Designing a minibinder against a PRD domain-containing protein

The target is a PRD domain-containing protein: MELAMEAQEIIRQSAEPEKLQSIIKQTSARLAEAQIEPTELQWTILINHLNEMLNRSREGTTLAGVDRTLFTELTPETLKIAEETTEAIGQLSEDEWYVLAVHFEVAKQNN

The starting minibinder is: SSYIRELEKHADDVKTDPKAKLAVIYLVLALVSFSFKDPQLKKEFEEVLNAHPEVRKIYEKLKNQ

The two are predicted to dock like this:
Amino acid sequence: MELAMEAQEIIRQSAEPEKLQSIIKQTSARLAEAQIEPTELQWTILINHLNEMLNRSREGTTLAGVDRTLFTELTPETLKIAEETTEAIGQLSEDEWYVLAVHFEVAKQNN
Amino acid sequence: SSYIRELEKHADDVKTDPKAKLAVIYLVLALVSFSFKDPQLKKEFEEVLNAHPEVRKIYEKLKNQ
Repeated sequence: MELAMEAQEIIRQSAEPEKLQSIIKQTSARLAEAQIEPTELQWTILINHLNEMLNRSREGTTLAGVDRTLFTELTPETLKIAEETTEAIGQLSEDEWYVLAVHFEVAKQNN
Repeated sequence: SSYIRELEKHADDVKTDPKAKLAVIYLVLALVSFSFKDPQLKKEFEEVLNAHPEVRKIYEKLKNQ
């Protein structure tokens, strides 16, 4: 998988670059199985978000007060990938599923 | 920037198109993060927010999380 320079920089500056690479690889495999192909820009945004999820997991913080009514039109397919990815990171709230799934749902609409 | 251009593509359709709403949510989340360290991007983001009240409503909801 070829990543933009911005995405490579996010990985390089991560507090946990090896863990982020592992989560990226797992997420890429789940998306490929579902035939979801993010663009290069979408990957950069997703990688930044995955790194922020790793930071929250490590720091013991959670997304708080997520207004789930903002996150309409998510399909069961993208929510399942988001749940699996969130569980692989660990120690995160269920609100993470909805925010992460938006990234996958937007990429799914690429065709 | 490409983030701002993509946001503007969807900004007028937020109330009527659920796909545009998802795209706006996704781009606002990204722009909150990336504009923190990029003053020019922050200025451009604020200009879009000032021009598009429905995008600003989404931003205010996301910012308070």

All structures and binding outcomes described here are computed predictions, and none comes from an experiment.

1. The first variant changes the binder's serine 33 to valine. This serine, in helix 2, hydrogen-bonds to the target's Asn48 and Glu52. Computed against the starting design, the substitution is strongly negative for binding. The variant cannot be placed reliably on the target, so its contacts are unknown. Valine's side chain cannot form hydrogen bonds, which probably makes it a poor partner for this polar patch. The start remains the incumbent, the best design so far.

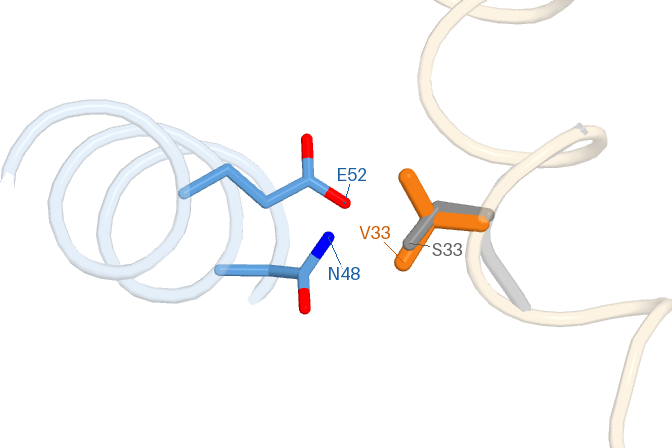
Serine 33 to valine, overlaid on the starting pose, with the old side chain gray, the new one orange and the target's Asn48 and Glu52 blue. Throughout, dashed lines are the polar contacts of just the one model drawn; only those that persist from model to model count as bonds in the text.

2. In binder helix 1, serine 2 to proline replaces a residue that only grazes the target's Leu41. With this substitution, the binder is predicted to end up binding better. The proline rests against Leu41, and its nonpolar ring probably suits a leucine better than a small hydroxyl side chain does. This variant becomes the incumbent.

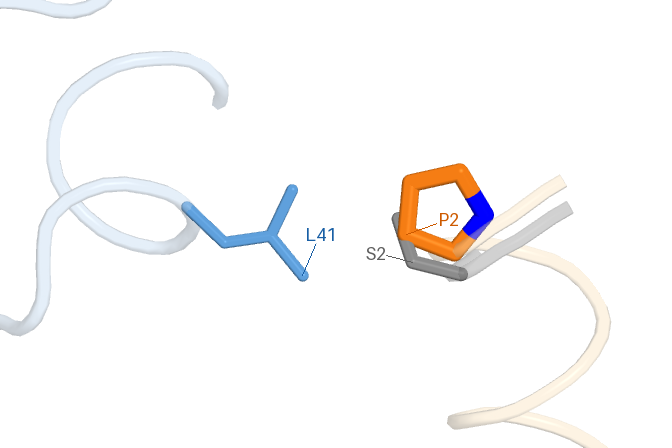
Serine 2 to proline, beside the target's Leu41.

3. This variant combines lysine 19 to methionine, in helix 2, with glutamine 65 to valine, at the binder's C-terminus. The lysine lies against the target's Gln109, and the glutamine against its Val66. Predicted affinity, with the incumbent as reference, increases. Both contacts persist, while the methionine adds the target's Glu105 and the valine its Leu63. Binder Leu22 also reaches target Leu74. Broader nonpolar packing may explain the gain, though neither substitution can be credited alone. Both are carried forward.

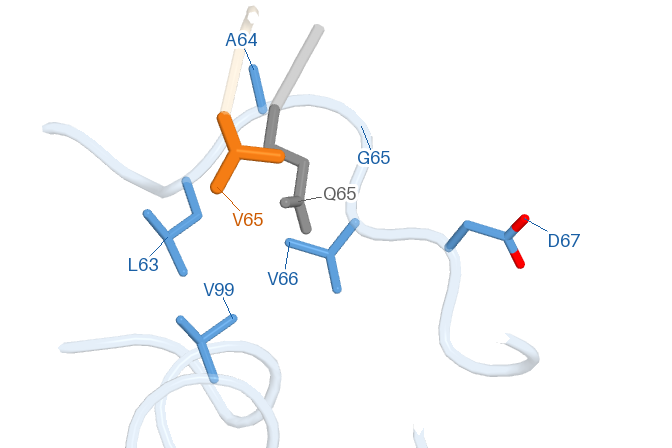
Glutamine 65 to valine, with the target's loop from Leu63 to Asp67 and its Val99.

4. Tyrosine 3 to histidine alters a helix 1 residue that hydrogen-bonds to the target's Glu6 and nestles against its Glu6, Leu41 and Ile45. Owing to this substitution, the modelled complex weakens greatly. Histidine keeps only Leu41. Binder Pro2 loses that same leucine, and contacts along helix 2 rearrange. In this design, the longer tyrosine seems to steady the way helix 1 sits on the target. The incumbent stands.

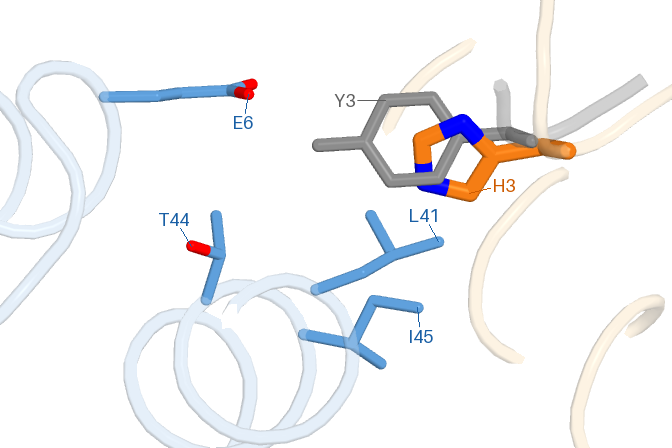
Tyrosine 3 to histidine, among the target's Glu6, Leu41, Thr44 and Ile45.

5. Tyrosine 26 to serine changes the middle of helix 2, where the ring contacts the target's Ile45, His103 and Val106. In the prediction, the substitution appears to improve binding. The serine hydrogen-bonds to His103, and binder Leu29 now meets the target's Val99 and His103. A smaller side chain plausibly lets the helix settle closer, so a large residue can make contacts and still obstruct its neighbours. This variant is the new incumbent.

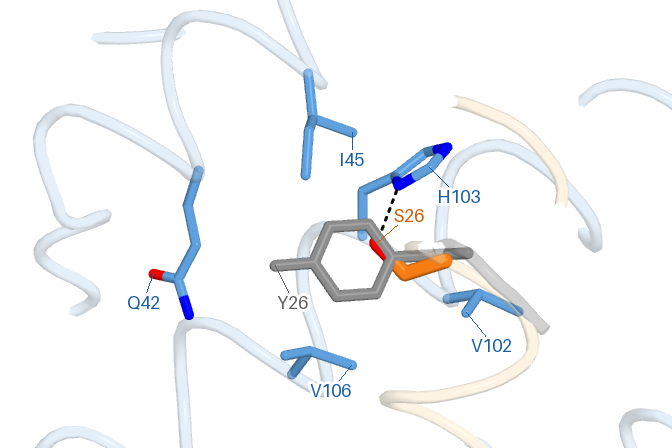
Tyrosine 26 to serine, with the target's Gln42, Ile45, Val102, His103 and Val106.

6. Tyrosine 3 to histidine is now paired with phenylalanine 36 to lysine. The tyrosine still engages the target's Glu6, Leu41 and Ile45, while the phenylalanine, in helix 2, has no lasting contact. Computed against the incumbent, the pair is flat for binding and is not kept. Histidine again holds only Leu41, the lysine finds no steady partner, and binder Lys21 loses target Leu70. The contacts do not explain why histidine is tolerated here. Either binder Ser26 or the new lysine could be responsible.

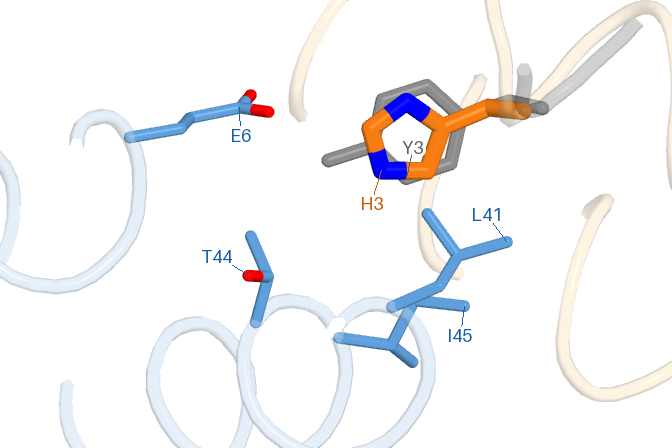
Tyrosine 3 to histidine in the paired variant, with the target's Glu6, Leu41, Thr44 and Ile45.

7. Lysine 21 to arginine accompanies phenylalanine 36 to lysine, both in helix 2. Of the old residues, only the lysine steadily touches the target, at Leu70. As for this pair, the binder is expected to bind about as well as before. Arginine keeps the contact and hydrogen-bonds to the Leu70 backbone, position 36 stays unengaged, and binder Leu22 loses target Leu74. Gain and loss may cancel, and the incumbent stays.

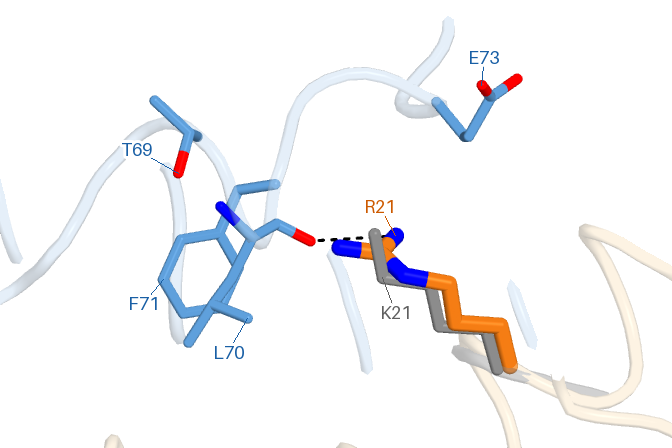
Lysine 21 to arginine, near the target's Thr69, Leu70, Phe71 and Glu73.

8. Glutamate 6 to isoleucine affects a residue of binder helix 1 that just brushes the target's Leu41. Relative to the incumbent, computed affinity is maintained. Isoleucine makes equally little contact, and binder Tyr3 loses its packing with the target's Glu6. The position seems too peripheral for a hydrophobic side chain to pay off, and the glutamate is retained.

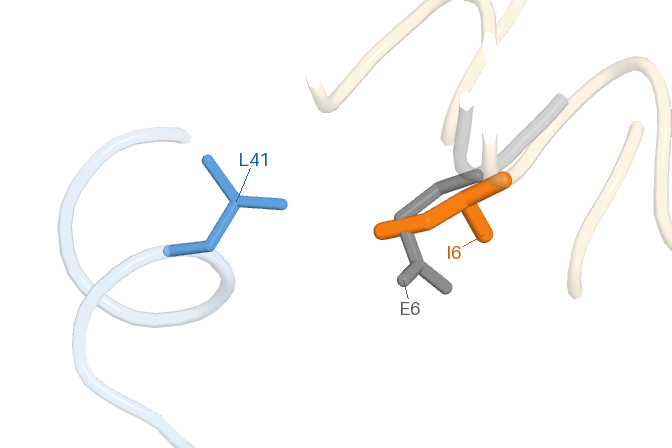
Glutamate 6 to isoleucine, with the target's Leu41.

9. Leucine 62 to lysine replaces a helix 4 residue that leans on the target's Leu70. Owing to the change, the predicted complex weakens. Lysine only skims the target's Leu70 and Phe71. Binder Leu29 also loses target Val99 and His103, and binder Val65 loses target Val66. A charged side chain probably fits this hydrophobic stretch of loop poorly and unsettles the packing elsewhere. The leucine stays.

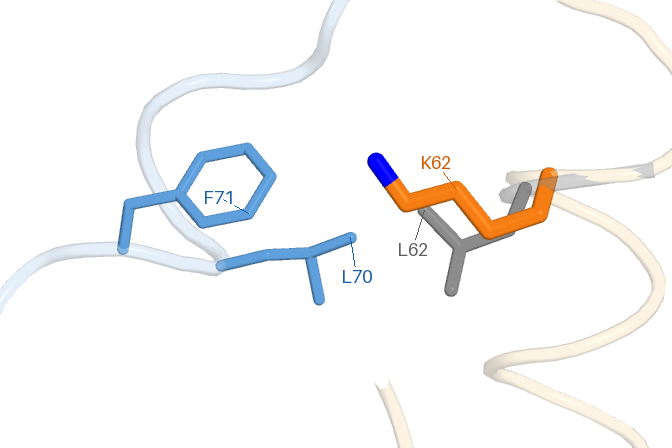
Leucine 62 to lysine, beside the target's Leu70 and Phe71.

10. Lysine 21 to phenylalanine revisits the helix 2 contact with the target's Leu70. The substitution appears to have no real effect on modelled binding. The ring also lies against Leu70, while binder Leu29 loses target Val99. Lysine's hydrocarbon stem may already supply what packing this position offers. The incumbent is unchanged.

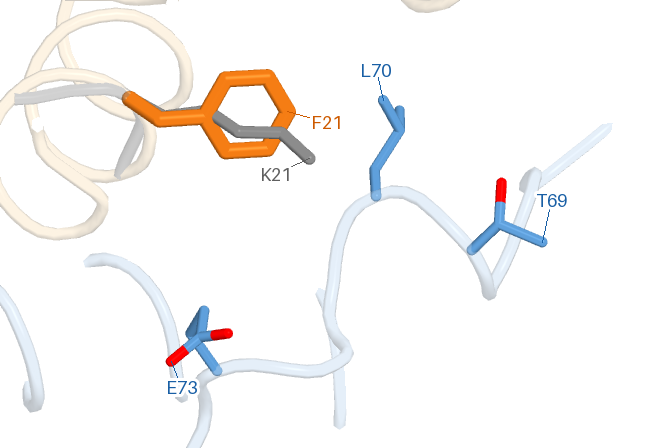
Lysine 21 to phenylalanine, with the target's Thr69, Leu70 and Glu73.

11. Asparagine 64 to tyrosine falls in the binder's tail, where the asparagine scarcely reaches the target's Ala64. Computed against the incumbent, the variant is flat for binding. Tyrosine is just as marginal, so its extra surface probably stays in solvent. It is not adopted.

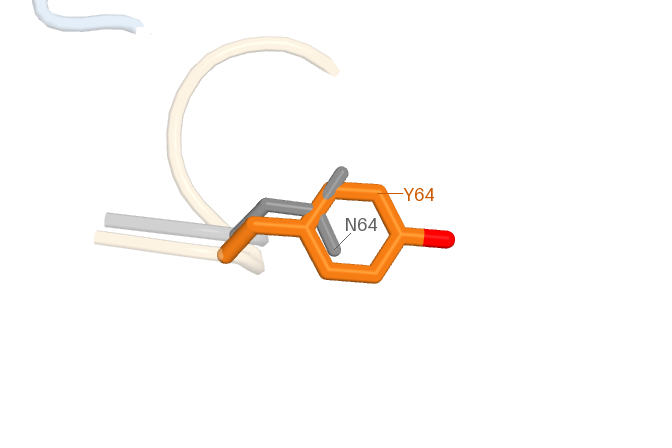
Asparagine 64 to tyrosine, with no target residue near enough to be drawn.

12. Alanine 23 to valine enlarges a helix 2 residue that sits against the target's Val106. With valine, the binder ends up with about the same predicted binding. Val106 remains the partner, which suggests that the extra methyl groups are accommodated but find little to bury. Alanine is retained.

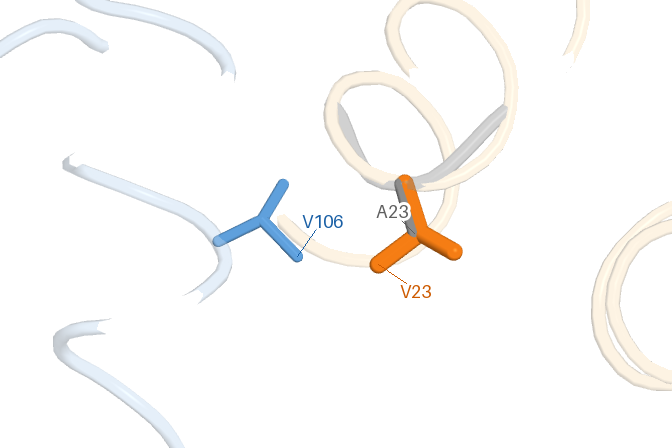
Alanine 23 to valine, next to the target's Val106.

13. Serine 26 to threonine comes with lysine 61 to glutamine. The serine hydrogen-bonds to the target's His103, while the lysine, in helix 4, forms a salt bridge with its Asp67 and touches its Leu70. Predicted affinity following both substitutions is maintained. Threonine trades the hydrogen bond for packing against the target's Val102 and His103. Glutamine hydrogen-bonds to Asp67 and keeps Leu70, and helix 2 shifts its contacts along that target loop. Neither original polar interaction seems indispensable, although opposing effects could be hidden in the pair. The incumbent stands.

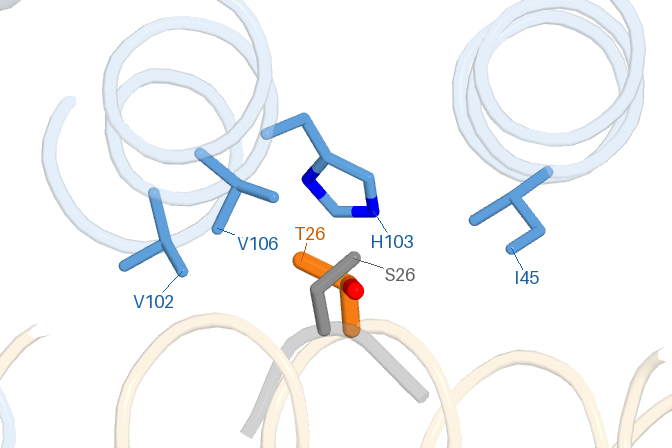
Serine 26 to threonine, among the target's Ile45, Val102, His103 and Val106.

14. Isoleucine 25 to tyrosine changes a helix 2 residue that contacts the target's Leu70 and Val102. The modelled complex stays about as stable as before. Tyrosine keeps both partners, adds target Phe71 and hydrogen-bonds to the Leu70 backbone, and binder Val65 gains target Val99. However, binder Lys21 and Leu62 lose Leu70, and binder Lys61 loses its salt bridge. The ring apparently gains contacts at its neighbours' expense, and it is not kept.

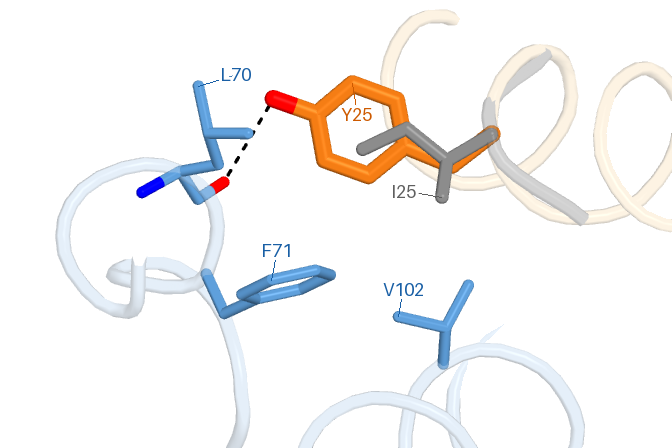
Isoleucine 25 to tyrosine, with the target's Leu70, Phe71 and Val102.

15. Serine 33 to aspartate returns to the hydrogen bonds with the target's Asn48 and Glu52. The substitution appears to leave computed binding about the same. Aspartate still bonds to Asn48 but puts a negative charge near Glu52, and binder Leu29 loses target His103. Set beside valine, this suggests that a polar partner for Asn48 matters more than the bond to Glu52. Serine stays.

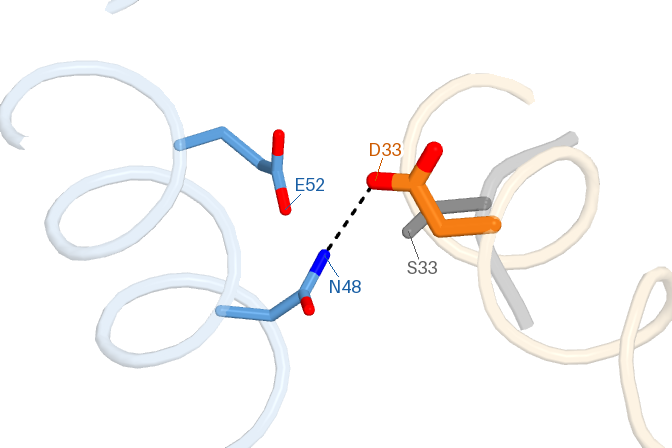
Serine 33 to aspartate, with the target's Asn48 and Glu52.

16. Proline 2 to aspartate replaces the ring that rests on the target's Leu41. Computed against the incumbent, this is flat for binding, and proline remains. Aspartate also contacts Leu41, so hydrophobicity alone is unlikely to explain proline's advantage over serine. Proline and aspartate both suit the start of a helix, and either may position this end well.

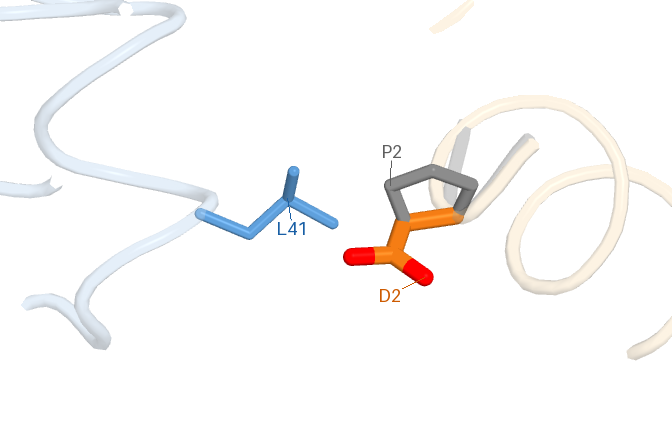
Proline 2 to aspartate, beside the target's Leu41.

17. Lysine 21 to arginine is tested alone, at the helix 2 contact with the target's Leu70. The binder is predicted to end up binding about as well as before. Arginine keeps that contact, hydrogen-bonds to the Leu70 backbone and forms a salt bridge with target Glu73. Such polar interactions may only repay the cost of displacing water. The incumbent holds.

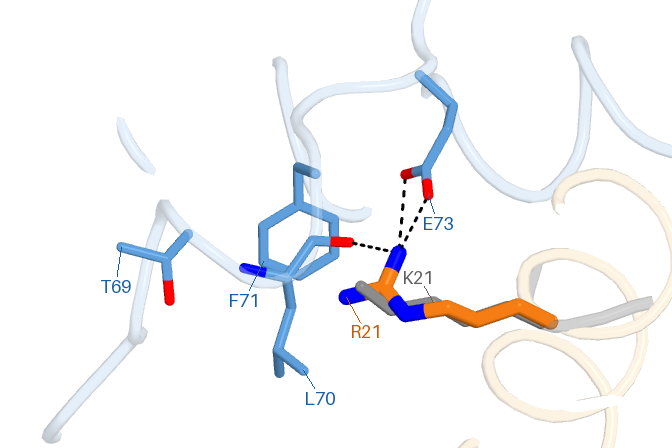
Lysine 21 to arginine alone, with the target's Thr69, Leu70, Phe71 and Glu73.

The best design overall is variant 5, which is predicted to bind far better than the start and has a confidently modelled interface. It carries serine 2 to proline, lysine 19 to methionine, tyrosine 26 to serine and glutamine 65 to valine.

Its sequence is: SPYIRELEKHADDVKTDPMAKLAVISLVLALVSFSFKDPQLKKEFEEVLNAHPEVRKIYEKLKNV

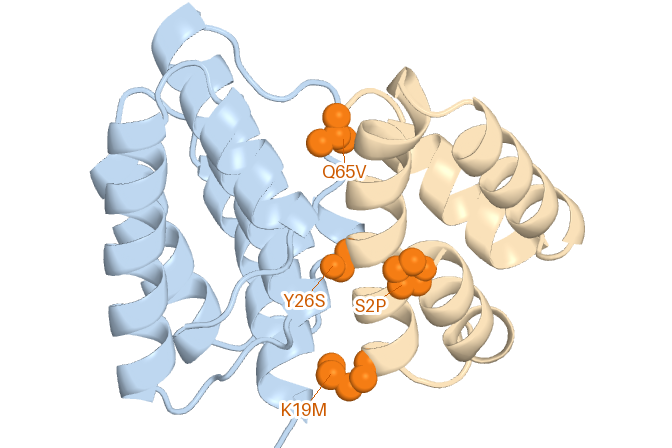
The final complex, with the target pale blue, the binder pale orange and the side chains that differ from the start as orange spheres.

The predictions favor a binder whose helix 2 lays nonpolar side chains (Leu22, Ala23, Ile25 and Leu29) across the target's Leu70, Leu74, Val99, Val102 and Val106. Within that face, binder position 26 does best with a small residue such as serine opposite target His103. Position 33 calls for a polar side chain that can hydrogen-bond to target Asn48.

On the flanks, the predictions favor binder Leu62 against target Leu70, proline or aspartate at position 2 against target Leu41, and binder Met19 and Val65 taken together. Tyrosine is the safer choice at binder position 3, since the cost of histidine depends on the rest of the sequence.

The binder residues to avoid are a bulky tyrosine at 26, valine at 33 and lysine at 62. Larger or more hydrophobic side chains at positions 6, 21, 23, 25 and 64 are tolerated but bring no predicted gain, even where they add contacts.